Q: The target is a putative TetR-family transcriptional regulator from Actinoplanes: MPRVSQDQLDARRHEILSAARACFARFGYEGATVRRLEEATGMSRGAIFHHFRDKESLFLAVAEDDAATMVETVTRNGLVQVMRDLLERAGNSEGDTAGWLGTQLEVAHRLRTDPAFAKRWSERSAAIADATRERLERQRDAGVLRQDVPVEVLTQFLELAYDGLVLHLATGRPPGELARVLDLVEEAVRRH

The starting binder is a 124-residue nanobody: QVQLVESGGGLVQAGGSLKVSCAASGRTYVPPAMAWFRQAPGKEREFVSGIRIDGITYYADSVKGRFTISRDNTKNTVSLQMDSLKPEDTAVYYCAATNFPFSGSGSLSEFDYWGQGTQVTVSS

The two are predicted to dock like this:
Amino acid sequence: MPRVSQDQLDARRHEILSAARACFARFGYEGATVRRLEEATGMSRGAIFHHFRDKESLFLAVAEDDAATMVETVTRNGLVQVMRDLLERAGNSEGDTAGWLGTQLEVAHRLRTDPAFAKRWSERSAAIADATRERLERQRDAGVLRQDVPVEVLTQFLELAYDGLVLHLATGRPPGELARVLDLVEEAVRRH
Amino acid sequence: QVQLVESGGGLVQAGGSLKVSCAASGRTYVPPAMAWFRQAPGKEREFVSGIRIDGITYYADSVKGRFTISRDNTKNTVSLQMDSLKPEDTAVYYCAATNFPFSGSGSLSEFDYWGQGTQVTVSS
């Protein structure tokens, strides 16, 4: 049964999205010109924009693909561990993590001025929030989560910490004591 | 810190099959991507196959149709089923993992954690 061809198409799509992500990270949103996207993906502009319509849609597809991985990672490891991983990767000068975060910051103004962009962005954020809340509920059922604060409040606490970490790393601030800050974040949600 | 331990290597005749497995330590941490690389004597380490935490798989052209990667996120293991083995598949097979989304490009620099390797030898 040739399910293999659909799996191959899915893998090809994700390879293209990852190459585009690296392009956005390296050059920023505006600097990721059509020519640079062709070079990074190995596809002609016609092929790229047949699949993704335009550069904004490609960027959003990249962000949505990144979120799909993040949802599973939050489900399995928790949002605090995702923050620790992000901090470790952002310190790697050869990686594209800091550049990708900077590109996300570069386009953030669109949240106020472009309702379609904002909607797709908020949907990816909601998926991550739902995964975070569900994991916290499992931790409460397991007796390791503090009992005196509603899960909804703890979810927002972790999201705020995550957003703050992203801003810190995207603006190039030194990591300072962030690893220890994340220890405090984790402790704040645990049962004492 | 993630430690990776490979198992299942060995000697097999051409045309045969072998399965290698890799367990990630720290039982609660599940890497966002895991992969197999291989290195034959005198050659550079090359990408064989990778798998994301959400199940998307990637294969080098030289192994497509013969090798199948799978992972069990509950047991935190990745496996590579190798069928129709050829002498040129002889190599040390390395398990790799990353805490970063995997591009599918097979670049060594995308992977942060490496196992010690397991020898696979395919005889004529």

Where does it sit?

A: On a mostly helical surface that includes the target's Arg21, Asp65 to Asn77, and Gln81 to Arg89. Numbering is sequential along each chain, not an antibody scheme. All structures and outcomes here are predictions, with no measurements behind them.

Q: Is Phe100Tyr/Tyr113Arg, in the binder's CDR3, harmful or helpful?

A: Very harmful, by prediction. Phe100 originally rests against the target's Arg21, Arg89 and Thr97, while Tyr113 hydrogen-bonds to Glu88. The variant has no reliable pose, and neither swap can be blamed alone. The start remains the working design.

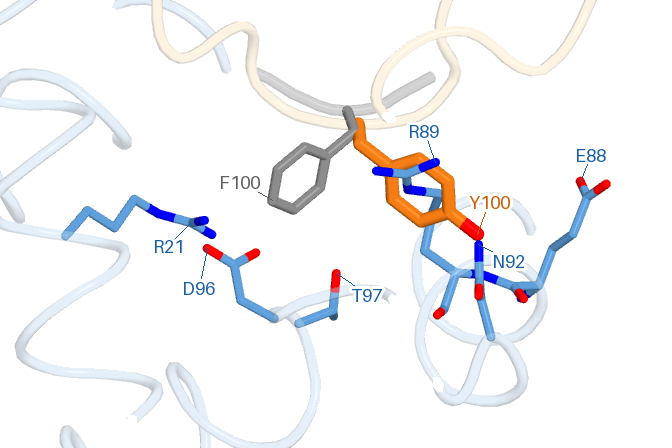
Phe100Tyr overlaid on the earlier pose, with the old side chain gray, the new one orange, and target Arg21, Arg89 and Thr97 blue. Here and below, any dashes link polar atoms that lie close in one sampled model; the text counts only contacts that most of the models share.

Q: Is Asn99Trp an improvement or a regression?

A: A large predicted regression. In CDR3, Asn99 lies against the target's Asp85 and hydrogen-bonds to Glu88. With tryptophan, no convincing pose emerges, perhaps because the ring is too bulky.

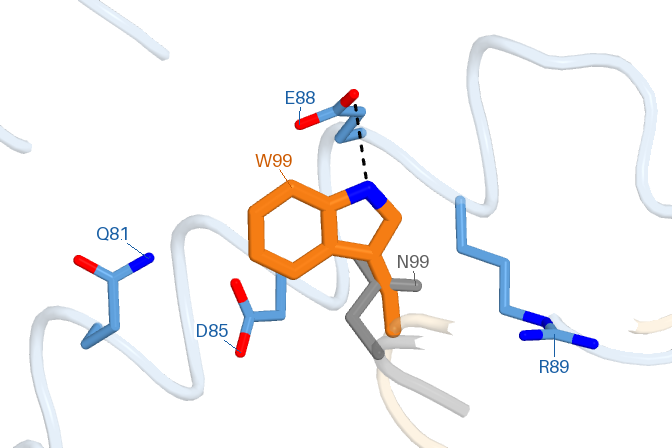
Asn99Trp beside target Asp85, Glu88 and Arg89.

Q: Does Phe100Trp/Ser109Lys make a better or a worse binder?

A: A better one, as modelled, and this becomes the working design. Trp100 only grazes the target's Arg21, Arg89 and Thr97, but also reaches Met70 and Asp85. Position 109, also in CDR3, makes no steady contact before or after. Binder Thr98 gains a hydrogen bond to target Arg89, while binder Tyr58 leaves Glu15. The larger ring's reach may help, but this step doesn't separate the swaps.

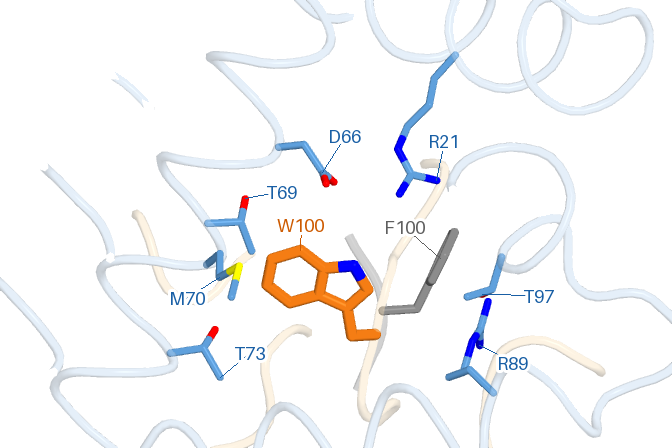
Phe100Trp among target Arg21, Met70, Arg89 and Thr97.

Q: In what direction, if any, would Ser103Asn move binding?

A: Sharply downward, in the prediction. Either CDR3 residue makes a backbone hydrogen bond to the target's Ser18, so that contact doesn't explain the loss, though the pose shifts.

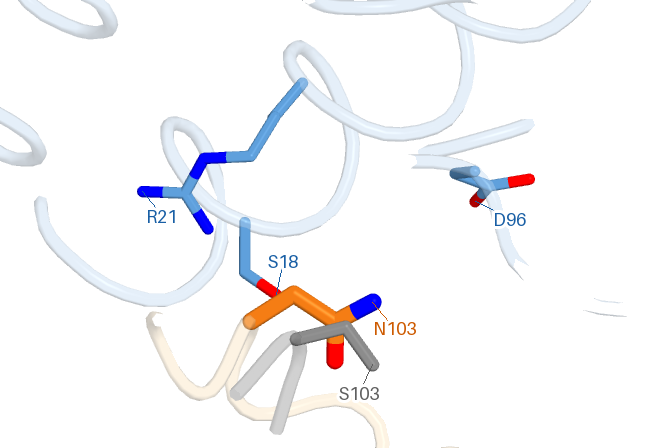
Ser103Asn near target Ser18, Arg21 and Asp96.

Q: Does Trp100Gln reduce the binder's affinity?

A: Yes, predicted affinity falls steeply. Tryptophan's light contacts, including those with target Met70 and Arg89, give way to an uncertain pose. A flexible, polar side chain probably cannot replace a broad ring here.

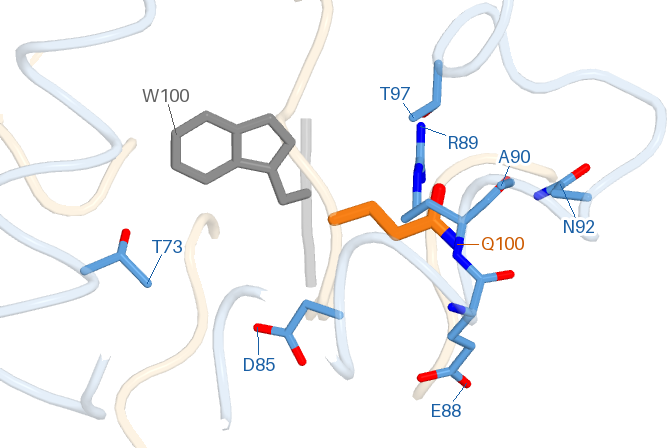
Trp100Gln overlaid on the earlier pose, near target Asp85, Arg89 and Thr97.

Q: Tell me plainly whether Tyr29Thr helps or harms binding.

A: It harms modelled binding badly. In CDR1, Tyr29 lies against the target's Asn77, Gln81 and Asp85, hydrogen-bonding to the last. Threonine keeps the first two but seems too short for Asp85. A new contact between binder Pro101 and target Thr69 doesn't compensate.

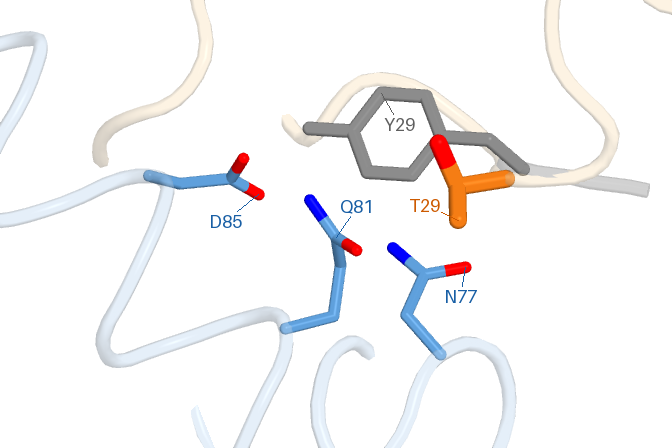
Tyr29Thr beside target Asn77, Gln81 and Asp85.

Q: Is Ile53Ser harmful or helpful?

A: Very harmful, the prediction suggests. Ile53, in CDR2, nestles against the target's Glu72 and Arg76, whereas the serine variant cannot be placed confidently. Those charged side chains have nonpolar stems, which plausibly suit a hydrophobic partner.

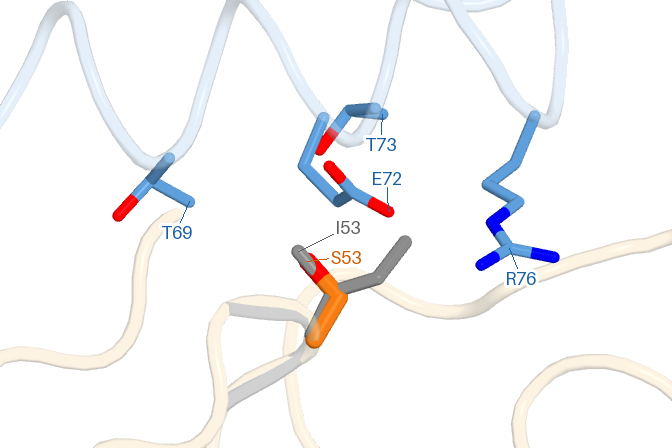
Ile53Ser overlaid on the earlier pose, near target Glu72 and Arg76.

Q: Is Tyr29His an improvement or a regression over the working design?

A: A computed regression. Histidine keeps the target's Asn77 and Gln81 and hydrogen-bonds to Gln81, and binder Pro101 again meets Thr69. That bond may explain why it suffers less than threonine, but both lose target Asp85.

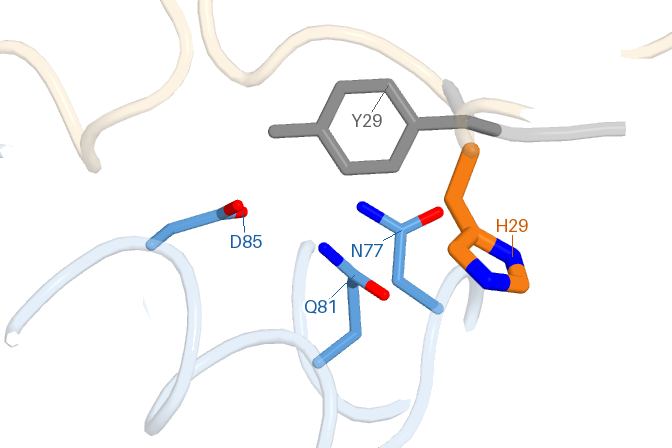
Tyr29His beside target Asn77, Gln81 and Asp85.

Q: Does Tyr29Thr/Lys109Leu make the binder better or worse?

A: Far worse, by prediction. Tyr29's bond to target Asp85 is forfeited, Lys109 has no steady contact to lose, and the new pose is unreliable. Tyr29Thr already fares badly alone, so this says little about leucine.

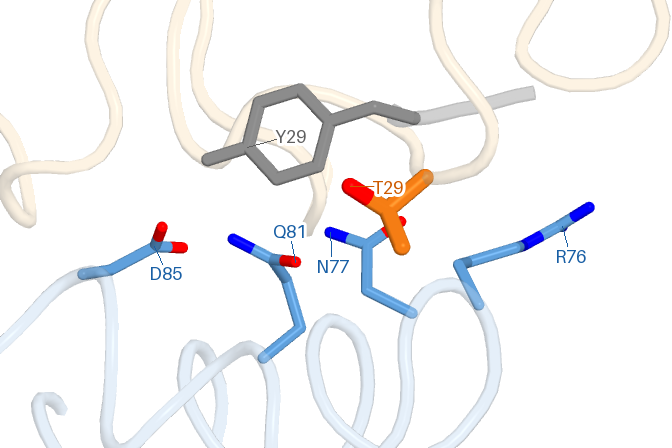
Tyr29Thr overlaid on the earlier pose, near target Asn77, Gln81 and Asp85.

Q: Which way, if any, would Tyr29Asn/Ser103Asn move binding?

A: Far downward, as computed. Beforehand, these residues hydrogen-bond to the target's Asp85 and Ser18, respectively; afterward, there is no trustworthy pose. Ser103Asn is damaging by itself, so the share due to Tyr29Asn is unknown.

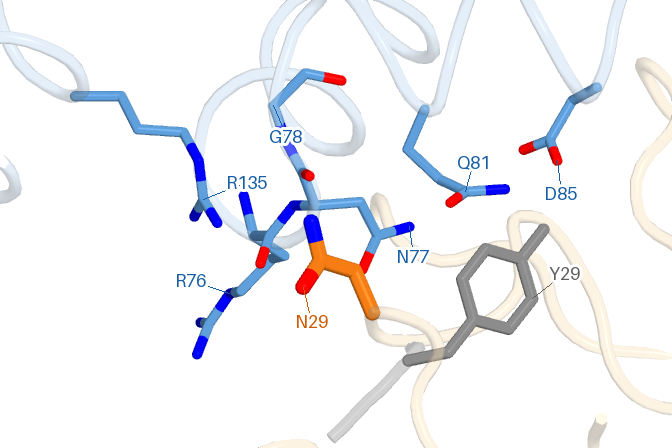
Tyr29Asn overlaid on the earlier pose, near target Asn77, Gln81 and Asp85.

Q: Does Asp54Asn reduce affinity?

A: No, it raises predicted affinity and joins the working design. Asp54, in CDR2, holds a negative charge near the target's Asp65. Neutral asparagine settles against Ala68, Thr69 and Glu72 and hydrogen-bonds to Thr69, probably because the repulsion is gone. Binder Phe102 also gains contact with Thr69, and binder Arg52 forms a salt bridge with target Asp66, though it nears the positive Arg21.

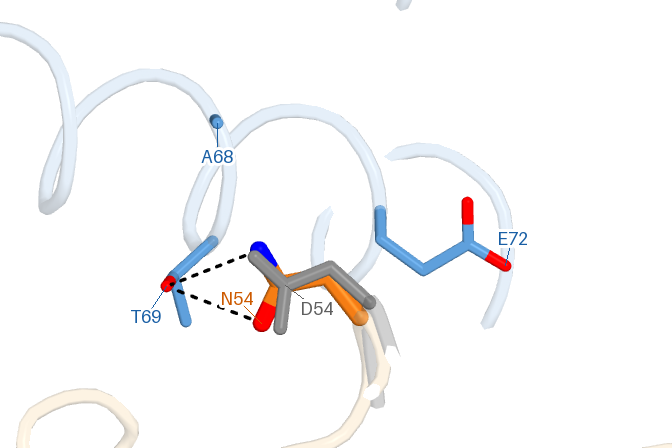
Asp54Asn beside target Ala68, Thr69 and Glu72.

Q: Plainly, does Pro32Gln help or harm?

A: It is expected to harm binding greatly. Pro32, in CDR1, just brushes the target's Thr73, Asn77 and Asp85, and glutamine leaves the pose unresolved. Such light contacts explain little; proline's rigidity may shape the loop.

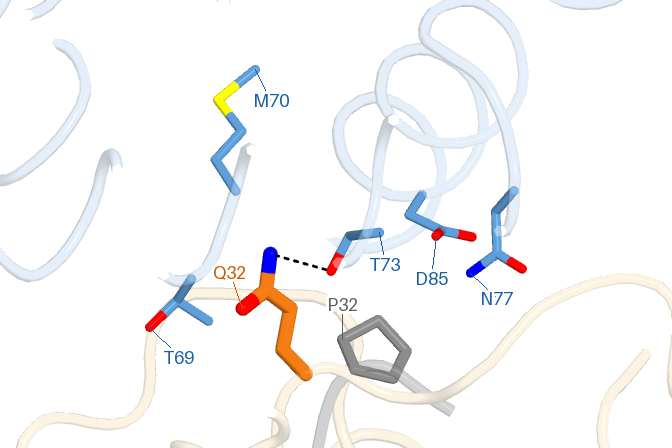
Pro32Gln near target Thr73, Asn77 and Asp85.

Q: Is Asn99Asp harmful or helpful?

A: Very harmful, as modelled. Asn99 now touches the target's Asp85 and Arg89 and hydrogen-bonds to Glu88. The variant has no dependable pose. Aspartate's side chain cannot donate that bond, and the two acidic neighbours probably repel it.

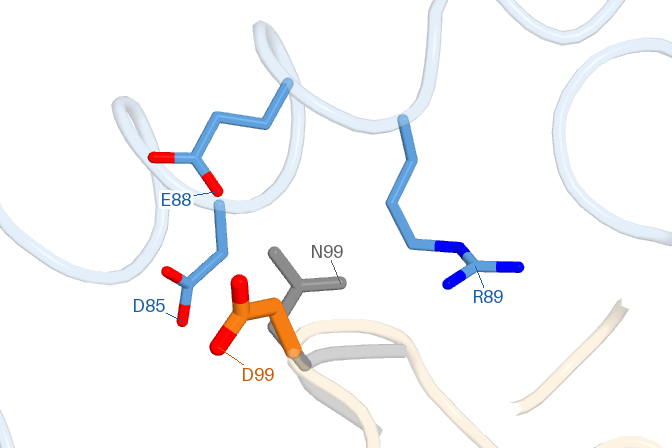
Asn99Asp overlaid on the earlier pose, near target Asp85, Glu88 and Arg89.

Q: Is Arg52Asp an improvement or a regression?

A: A severe predicted regression. Arg52, in CDR2, pairs with the target's Asp66 and hydrogen-bonds to Thr69. Reversing its charge leaves no credible pose, probably because an acid would face Asp65 and Asp66.

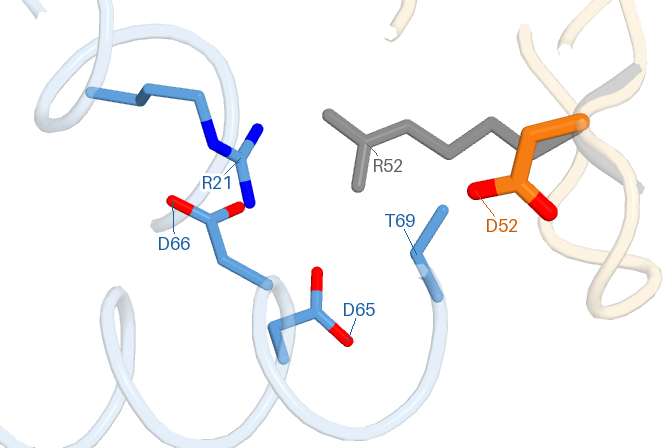
Arg52Asp overlaid on the earlier pose, near target Asp65, Asp66 and Thr69.

Q: Does Arg52Lys give a better or a worse binder?

A: A worse one, by prediction. Lysine pairs with the target's Asp65 instead of Asp66 and loses Thr69. Binder Asn54's hydrogen bond and Phe102's contact with that threonine go too. Positive charge alone seems insufficient; arginine's broad, hydrogen-bonding tip may organize this patch.

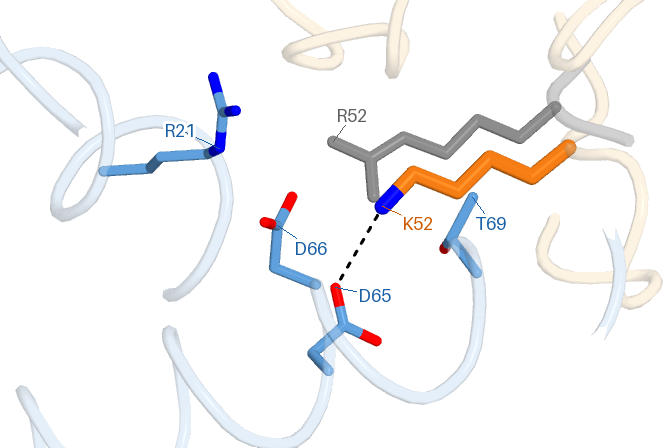
Arg52Lys near target Asp65, Asp66 and Thr69.

Q: In what direction, if any, would Asn99Gly move binding?

A: Upward, as computed, so the swap is kept. Glycine only skims the target's Asp85, giving up asparagine's contacts with Glu88 and Arg89, and binder Thr98 loses its bond to Arg89. In exchange, hydrogen bonds form from the binder's Lys109 backbone to Arg89, Asp112 to Asn92, and Tyr113 to Glu88. A tiny, flexible residue may let CDR3 settle differently, consistent with bulk and negative charge both faring badly here.

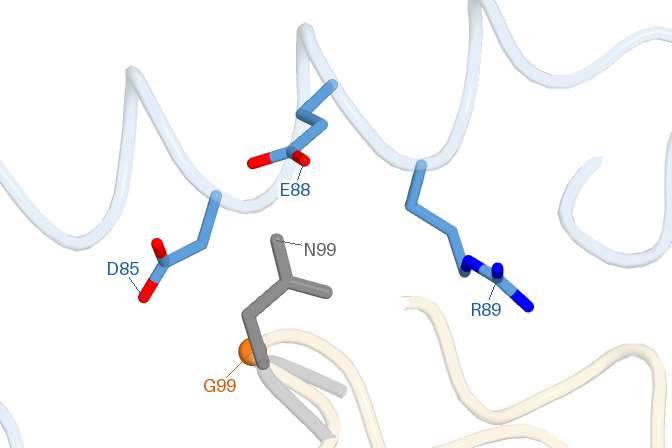
Asn99Gly beside target Asp85, Glu88 and Arg89.

Q: Which design comes out best overall?

A: The one carrying Asp54Asn/Asn99Gly/Phe100Trp/Ser109Lys: QVQLVESGGGLVQAGGSLKVSCAASGRTYVPPAMAWFRQAPGKEREFVSGIRINGITYYADSVKGRFTISRDNTKNTVSLQMDSLKPEDTAVYYCAATGWPFSGSGSLKEFDYWGQGTQVTVSS

It is predicted to bind far better than the start, with a confidently modelled interface.

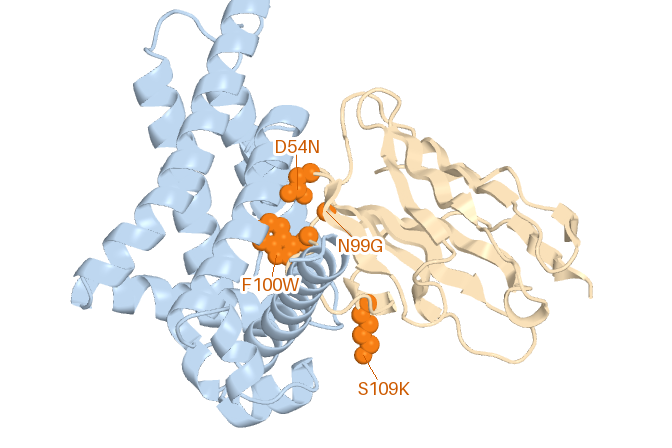
The final complex, with the target pale blue, the binder pale orange and the side chains that differ from the start as orange spheres.

Q: What does this target want from a binder?

A: In CDR1, the predictions favor Tyr29, long enough to hydrogen-bond to target Asp85, and proline at 32. In CDR2, they favor Arg52 against target Asp66 and Thr69, hydrophobic Ile53 against Glu72 and Arg76, and neutral Asn54 bonding to Thr69.

In CDR3, they favor glycine at 99, serine at 103 and a large aromatic at 100. The binder's Trp100 ends up against the target's Met70, Val82, Asp85, Leu86, Arg89 and its own Trp100. Binder Lys109 and Asp112 finish in salt bridges with target Glu94 and Arg89, though no step isolates their value.

They disfavor acids at binder positions 52, 54 and 99, which face acidic target residues. They also disfavor lysine at 52, bulk at 99, and the smaller polar replacements tried at 29, 53 and 100.